Editing a 70-residue minibinder against an Orf172 domain protein

Our target is the bacteriophage T5 Orf172 DNA-binding domain-containing protein from Micrococcaceae.

Target sequence: MKRRVRQELDEVLLLTDRFISDVFDLIDEDMTSDEMARYFRHKAPWNVEKHLHAIDMLFDPSLASSFGQQVHGYAKGAARDILTFDITPELRQHLNRVLVTPHRPRSSAPDSDDAGVIVDPQDWIDQETVPGVYVYTYPQYLITELLTDDGRTLYKVGASQATSRRLERQRRQTEVPEDIEIIRVYPSEDCFDDEAHFHDILKHAGHHHKTTRAGTEWFRTSLPMLDAIAEALDLATDQEG

Starting binder sequence: HHDDDDDDDAADRAERARLLGELKALLPLIKRLARKSDSGDATDVDERMLPFAWRFFIELLNRLAELAAR

A model of the two together, with the target as the first chain:
Amino acid sequence: MKRRVRQELDEVLLLTDRFISDVFDLIDEDMTSDEMARYFRHKAPWNVEKHLHAIDMLFDPSLASSFGQQVHGYAKGAARDILTFDITPELRQHLNRVLVTPHRPRSSAPDSDDAGVIVDPQDWIDQETVPGVYVYTYPQYLITELLTDDGRTLYKVGASQATSRRLERQRRQTEVPEDIEIIRVYPSEDCFDDEAHFHDILKHAGHHHKTTRAGTEWFRTSLPMLDAIAEALDLATDQEG
Amino acid sequence: HHDDDDDDDAADRAERARLLGELKALLPLIKRLARKSDSGDATDVDERMLPFAWRFFIELLNRLAELAAR
């Protein structure tokens, strides 16, 4: 990247209304992610680290293939905001390059190519999803949540290397005549270990829904509790932005 | 200098960060104690400590979830 483009990006990145700008403002203060998280008080160190990686990606898109979907989301969000500014054509070209960079190469799904690879088109779509811990319920249990004082209802907690494909297959293969409602997907590189921790914590909380007829992965719990567990496990919980 | 009246939101953010910090500090301890118990290497102190550590961890989780629900 040319020095002039770097200098312009240094200036305009501070002008967004996004948390990445707050992290960037501290980058020369010789602070660790733990120190920054204490400074901001409402952020975990892992969230600060992902924003630091997003800054690295903004300045060097060649690093993008080593980062996951959340880092790409932070970097691309900032890039889209900066593209609304009055910026040079050179910076505009650089940021457009950031926007088109694919996330981590674990997915080899073809973009729009039908390149003769013997791959089911459904498998293409699933390969673009991230591994994660997923949470779903049925619509009748959402009604129960609205009627209870504690905000608890029944949730299924599972994991998959390809969360979109797993959830789609469960919709098609269930014997229940109702569609599942997908509530959360917590991206996770070690999704089966994280699932085991979710289950263990929920069982110790007394939230396990044990029955002689159903599987053991249903829990009577609340969404704030599920998000709290995800945060304690350093999983991302900021789904809306 | 009215900034004192906005301290409730700052206090909630500080309490949330404190709870998360304690949860993340406790989790490795719980994992070690559970591993020792499963492998038969746990001392009598370890075995008494494990259920207390779990109870404290769950109490902190409940408080974090309550704070998030407000």

Every structure and every binding outcome you'll hear about here comes from computational prediction; none of it was measured in a lab.

1. Our first design puts two edits into the starting binder, L61E and A69V. When they are applied together, contact with the target should weaken, and by a wide margin. Both positions sit on the binder's second helix. In the running best, which here is the start, Leu61 packs on the target's Met225, Ala228 and Ile229, while Ala69 packs on its Pro224. The variant has no confidently predicted pose, so there are no new contacts to read. A charge placed against that greasy patch is a likely reason, though the pair doesn't isolate it. The running best stays.

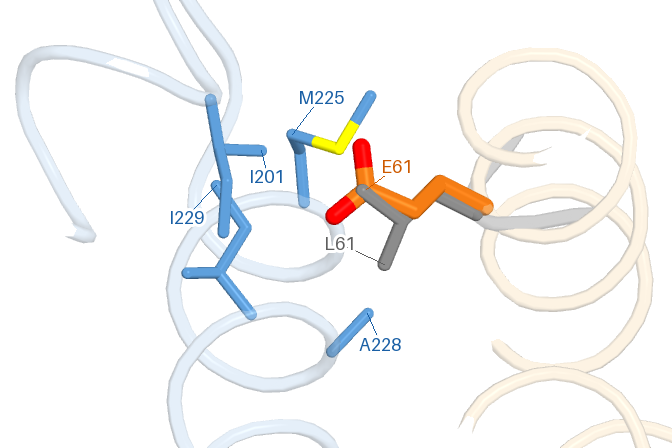
Close-up of L61E laid onto the earlier design's pose, with the old side chain in gray, the new one in orange and the target's Ile201, Met225, Ala228 and Ile229 in blue. These views use one predicted model apiece and draw its polar contacts as dashes; the discussion ignores those that don't recur across predictions.

2. Next come K24R and K31L, both on the binder's first helix. For this variant, we'd expect binding to be stronger than the running best's. Lys24 makes a salt bridge with the target's Asp234. Arg24 keeps it, adds a hydrogen bond to the backbone of Glu231, and also packs on Ala232. At position 31, lysine's hydrogen bond to the target's His197 goes, but leucine still packs on that histidine. The pose shifts as well. Arginine's larger charged group probably helps, but we can't divide the credit. Both edits carry forward.

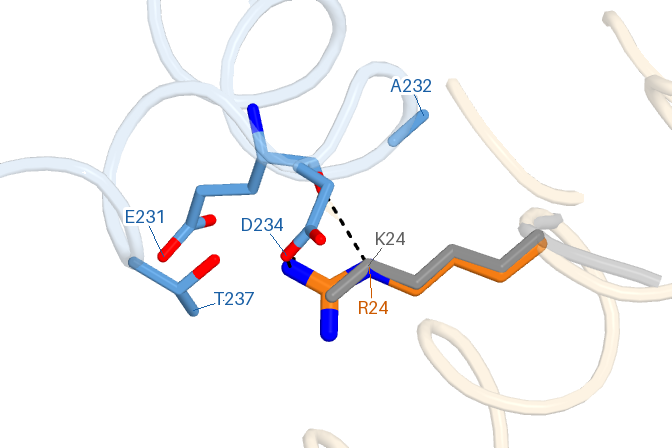
Close-up of K24R, with the old binder laid onto the new pose and the target's Glu231, Ala232, Asp234 and Thr237 drawn.

3. On that new running best, we try R24G on the first helix and A65F on the second. Taken together, they may well leave a binder that holds the target far less tightly than the running best, as the prediction has it. Arg24 had its salt bridge to the target's Asp234 and its hydrogen bond to the Glu231 backbone; Ala65 packed on Pro224 and Met225. No trustworthy pose comes back for the variant. Glycine has no side chain to replace arginine's contacts, which probably hurts, but bulky Phe65 could share the blame. Neither edit is kept.

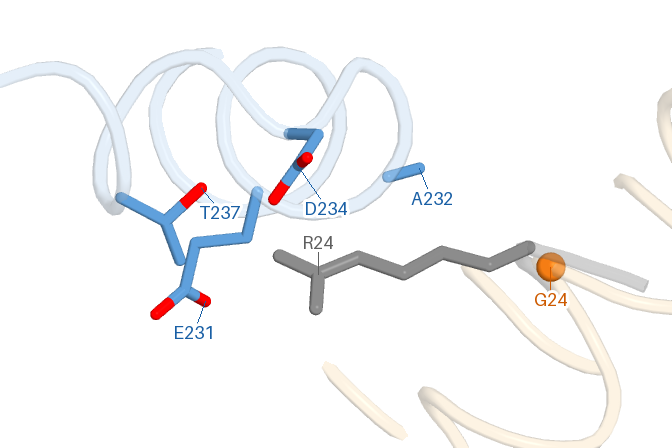
Close-up of R24G laid onto the earlier design's pose, with the target's Glu231, Ala232, Asp234 and Thr237 drawn.

4. Now two edits on the second helix, L61W and L64K. Introduce them and what you get is a large predicted decline in binding. Leu61 is the residue packing on the target's Met225, Ala228 and Ile229, and Leu64 packs on Ala228 beside it. Again the model can't place the variant with confidence. Tryptophan is greasy like leucine but much larger, so size may be the trouble at 61; at 64, lysine brings a charge to a nonpolar contact. The pair leaves those two explanations tangled. We go back to the running best.

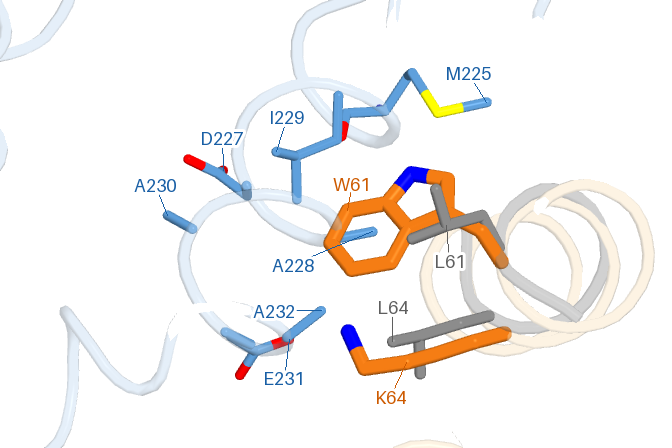
Close-up of L61W and L64K laid onto the earlier design's pose, with target residues from Met225 to Ala232 drawn, among them Ala228 and Ile229.

5. Staying on the second helix, we take F57Y with I58T. Per the model, the pair probably impairs recognition of the target, and plainly so. Tyr57 packs on the target's Ile201, just as Phe57 did. Ile58 packed on His204 and Ala205; Thr58 keeps only the alanine. Threonine is more polar than isoleucine, so a weaker greasy contact is a fair guess, but the new tyrosine hydroxyl could matter too. The running best is unchanged.

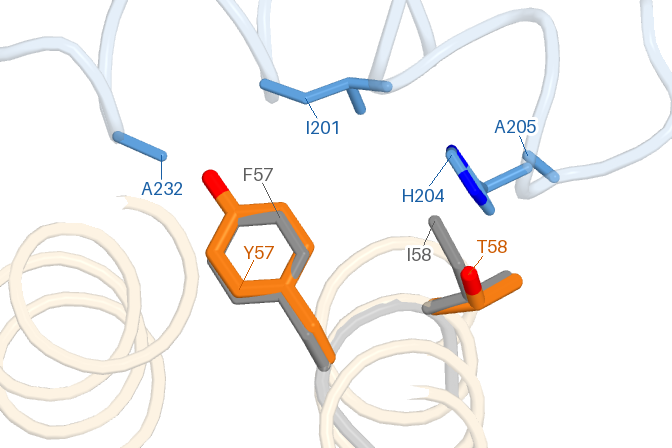
Close-up of I58T and F57Y, with the old binder laid onto the new pose and the target's Ile201, His204, Ala205 and Ala232 drawn.

6. This design pairs R16K on the first helix with L61R on the second. With both applied, contact with the target should weaken, and badly. Arg16 forms a salt bridge with the target's Glu231, and Leu61 sits on Met225, Ala228 and Ile229. The variant's pose is too uncertain to interpret. R16K keeps the positive charge, whereas L61R brings a charge to a nonpolar patch, so position 61 is the likelier culprit, without being proven. Neither edit goes forward.

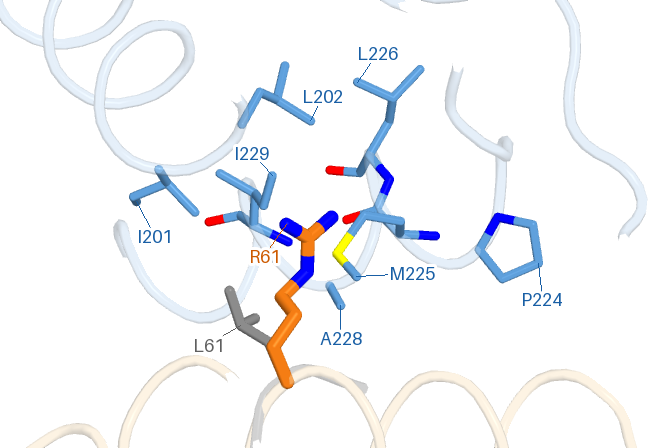
Close-up of L61R laid onto the earlier design's pose, with target residues including Pro224, Met225, Ala228 and Ile229 drawn.

7. Back on the first helix, we try L31F and D38N. For this variant, we'd expect binding to be on par with the running best's. Phe31 packs on the target's His197, as Leu31 did. Position 38 has no steady target contact with either residue. The pose moves a little, and the binder's Leu27 now packs on Ala232. One greasy side chain has replaced another against the same histidine, which may be why so little changes. The running best stays as it was.

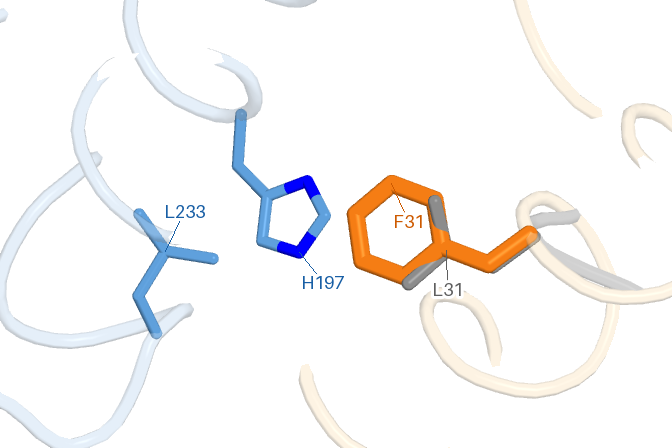
Close-up of L31F, with the old binder laid onto the new pose and the target's His197 and Leu233 drawn.

8. Here we have L27V on the first helix, with F57Y on the second. Taken as a pair, they may well bind the target far less tightly than the running best, by prediction. Leu27 packs on the target's Leu233, and Val27 has no steady contact at all. Tyr57 still packs on Ile201. The pose shifts too. Valine is smaller than leucine, so it plausibly gives up that contact, though F57Y comes along and can't be cleared. We drop both.

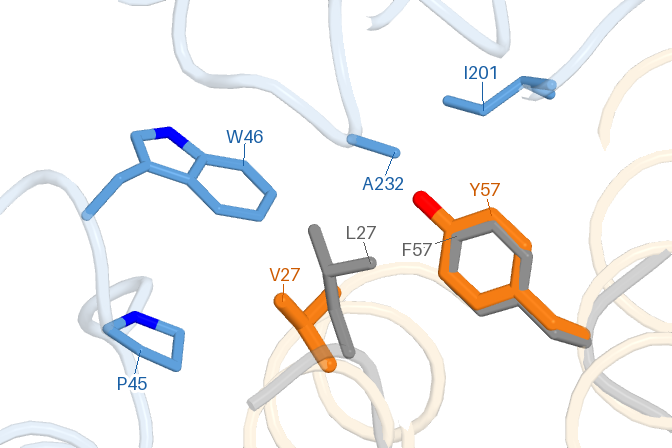
Close-up of F57Y and L27V, with the old binder laid onto the new pose and the target's Pro45, Trp46, Ile201 and Ala232 drawn.

9. The next pair is R32T on the first helix and F57E on the second. Introduce it and what you get is a steep predicted decline in binding. Position 32 has no steady target contact before or after. Phe57, though, packs on the target's Ile201, and Glu57 does not. Elsewhere, Leu27 picks up Ala232 while Ala69 loses Pro224. A charged side chain is a poor partner for isoleucine, so F57E looks the likelier cause. The running best holds.

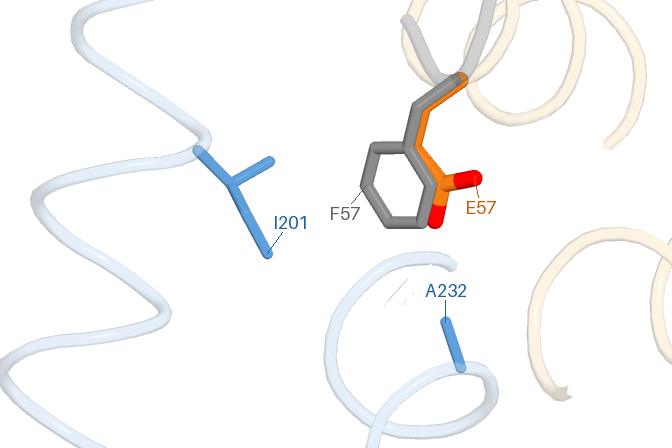
Close-up of F57E, with the target's Ile201 and Ala232 drawn.

10. W54H and N62L are both on the second helix. Per the model, they probably impair recognition of the target, severely. Trp54 packs on the target's Asp200, Ile201 and His204, and also hydrogen-bonds to His204. Asn62 only grazes Met225. No confident pose emerges for the variant. Histidine is smaller and more polar than tryptophan, so it probably can't cover the same surface, although N62L is not ruled out. Neither edit is kept.

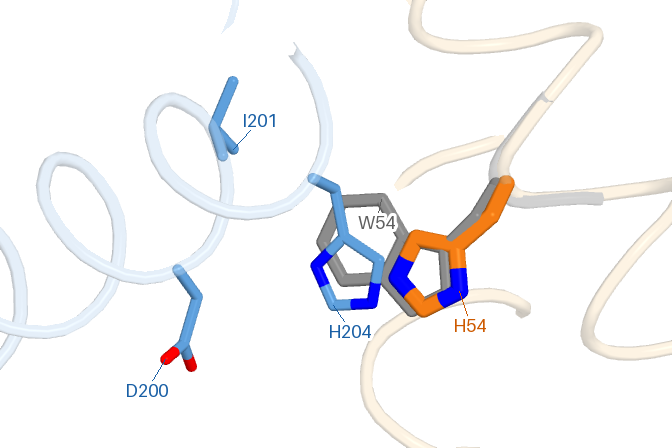
Close-up of W54H laid onto the earlier design's pose, with the target's Asp200, Ile201 and His204 drawn.

11. Now L27F on the first helix and A68N on the second. When they are applied, contact with the target should strengthen. Leu27 packed on the target's Leu233; Phe27 reaches His197 and Ile201 as well. Ala68 had only a marginal touch on Pro224. Asn68 packs on that proline, hydrogen-bonds to its backbone, and makes another hydrogen bond to Glu231. The pose shifts. A larger greasy side chain and a new polar one both plausibly help, and we can't separate them. Both edits join the running best.

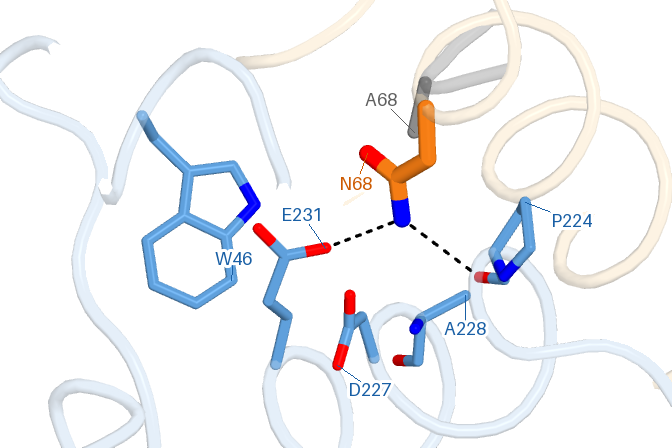
Close-up of A68N, with the old binder laid onto the new pose and the target's Trp46, Pro224, Asp227, Ala228 and Glu231 drawn.

12. We turn to D3N, in the loop at the binder's start, and V45A, on the second helix. For this variant, we'd expect binding to be on par with the running best's. Neither position has a steady target contact, before or after. With nothing touched at the interface, little change is unsurprising. The running best stays.

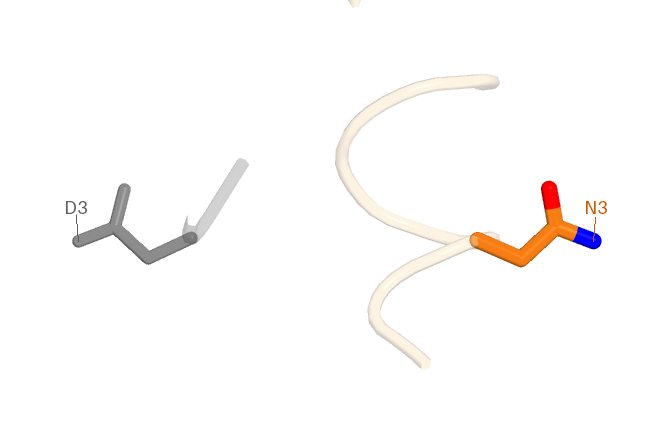
Close-up of D3N, with the old binder laid onto the new pose and no target residue near enough to be drawn.

13. This design carries D6P on the first helix and E59R on the second. Together they may well bind the target as tightly as the running best, by prediction. Position 59 goes from negative to positive, but neither it nor position 6 steadily touches the target in either version. That distance probably explains the quiet result. We carry neither forward.

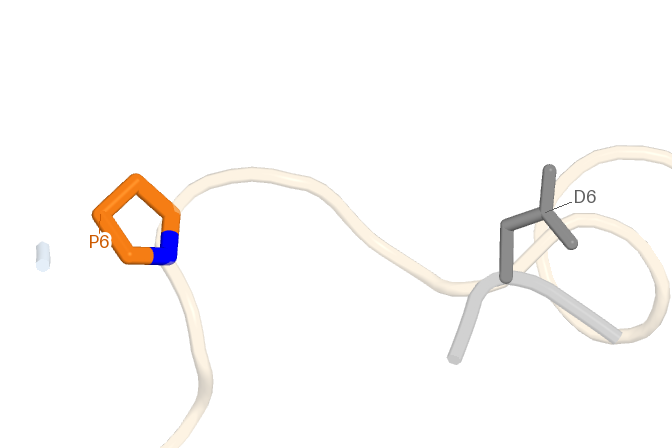
Close-up of D6P, with the old binder laid onto the new pose and no target residue near enough to be drawn.

14. L31I sits on the first helix, and L61E returns on the second. Introduce the two and what you get is a large predicted decline in binding. Leu31 packs on the target's His197; Leu61 packs on Met225, Ala228 and Ile229. The variant's pose can't be trusted, so its contacts stay unknown. Isoleucine is close to leucine in size and greasiness, so the charge at 61 is the likelier problem. The running best is untouched.

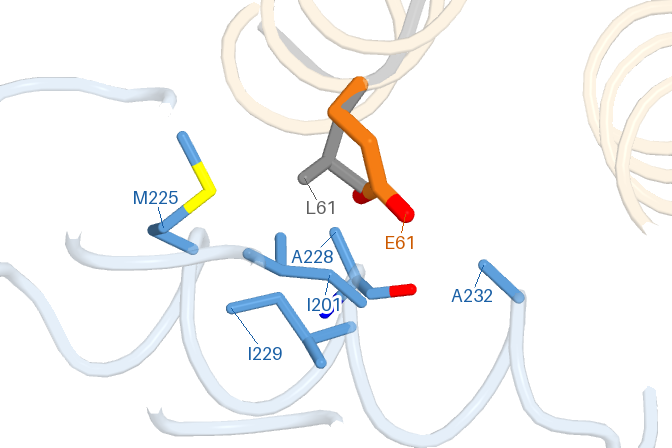
Close-up of L61E laid onto the earlier design's pose, with the target's Ile201, Met225, Ala228, Ile229 and Ala232 drawn.

15. Next, L23M on the first helix and F52R on the second. Per the model, this pair probably leaves recognition of the target intact. Met23 packs on the target's Ala232, as Leu23 did. Position 52 has no steady target contact as phenylalanine or as arginine. The pose shifts somewhat. Methionine is also greasy, and that probably suffices at 23. The running best remains.

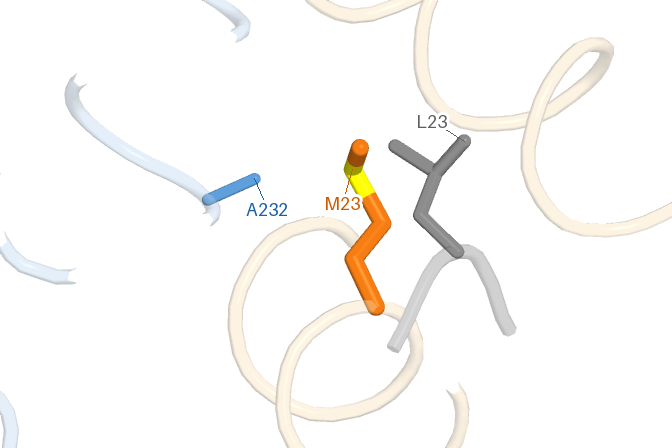
Close-up of L23M, with the target's Ala232 drawn.

16. D6P and F52R now appear together, one on each helix. When they are applied, contact with the target should persist essentially unchanged. Neither position steadily touches the target before or after, though the pose shifts. Away from the contact surface, even a swap from greasy to charged seems to cost little. Neither edit is adopted.

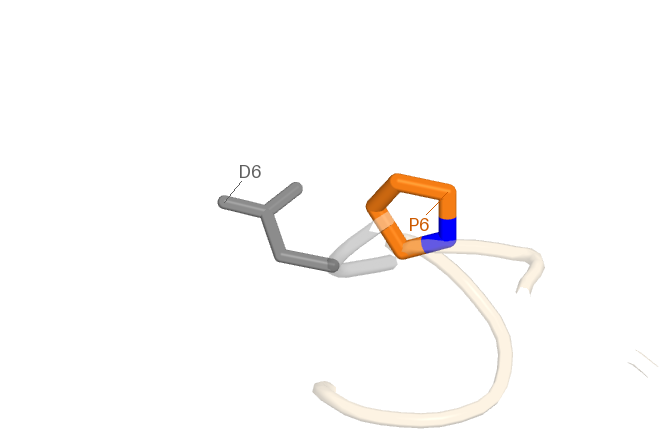
Close-up of D6P, with no target residue near enough to be drawn.

17. Here D3W, in the opening loop, joins A69K on the second helix. For this variant, we'd expect binding to be on par with the running best's. Trp3 finds no steady target contact, and neither did Asp3. Lys69 packs on the target's Pro224, just as Ala69 did. Lysine's long carbon chain can probably rest against a proline despite its charged end. The running best stays.

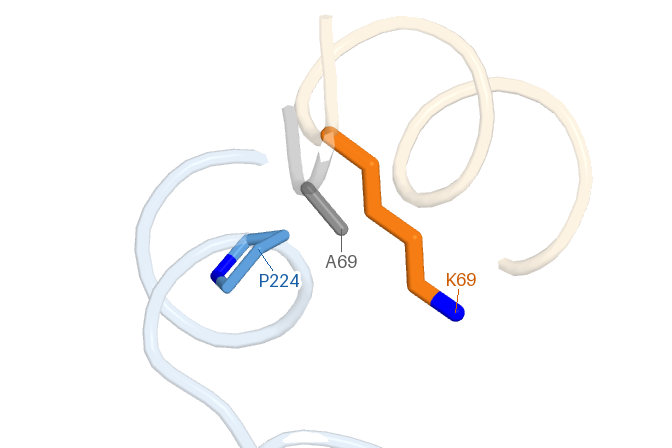
Close-up of A69K, with the target's Pro224 drawn.

18. L20F and R24E are both on the first helix. Taken together, they may well bind the target far less tightly than the running best, by prediction. Phe20 packs on the target's Glu231, as Leu20 did. Arg24 loses its salt bridge to Asp234, its hydrogen bond to the Glu231 backbone and its packing; Glu24 has no steady contact. The pose shifts, and Asn68 loses its hydrogen bond to Glu231. Reversing the charge near two target acids is a likely reason, though L20F isn't excluded. Both edits are dropped.

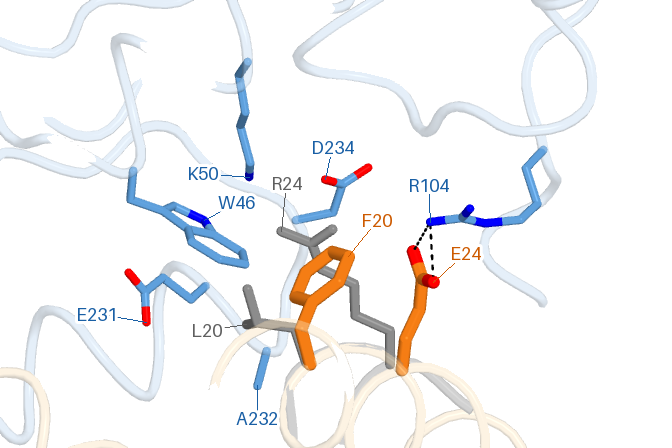
Close-up of L20F and R24E, with the old binder laid onto the new pose and target residues including Trp46, Glu231, Ala232 and Asp234 drawn.

So the overall best is the eleventh design, which carries K24R, K31L, L27F and A68N. It is predicted to bind far better than the start.

Final binder sequence: HHDDDDDDDAADRAERARLLGELRALFPLILRLARKSDSGDATDVDERMLPFAWRFFIELLNRLAELNAR

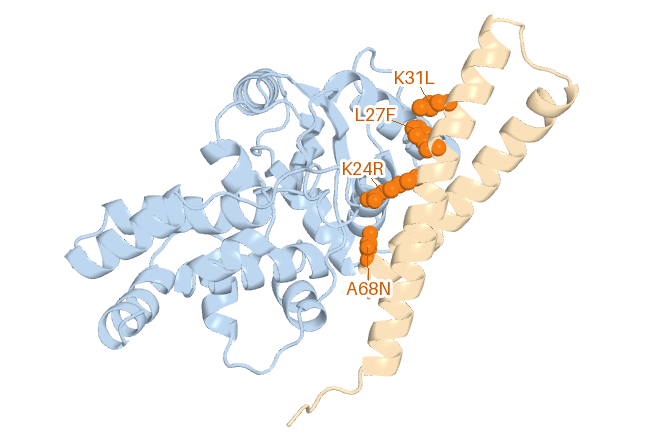
The whole final complex, with the target in pale blue, the binder in pale orange, and the side chains that differ from the start as orange spheres.

What does this target want from a binder? The predictions favor a greasy core flanked by well-placed polar contacts. At 61, facing Met225, Ala228 and Ile229, keep leucine: glutamate, arginine and tryptophan all fare far worse, always with a partner edit. Near Ile201, keep Trp54 and Phe57. Glutamate at 57 looks harmful, while tyrosine keeps the contact but appears only in losing pairs. At 27, favor a large greasy side chain; phenylalanine sits in the best design, and valine loses its contact.

At 24, the predictions favor arginine, facing Asp234 and the Glu231 backbone; glycine and glutamate both appear in designs that fall far behind. Asn68 adds polar contacts at Pro224 and Glu231, though its gain came alongside L27F. Position 31 accepts leucine or phenylalanine against His197, 23 accepts methionine, and 69 accepts lysine. Changes at 3, 6, 45, 52 and 59, away from the target, shift little. Above all, avoid charge in the greasy core and negative charge beside Glu231 and Asp234.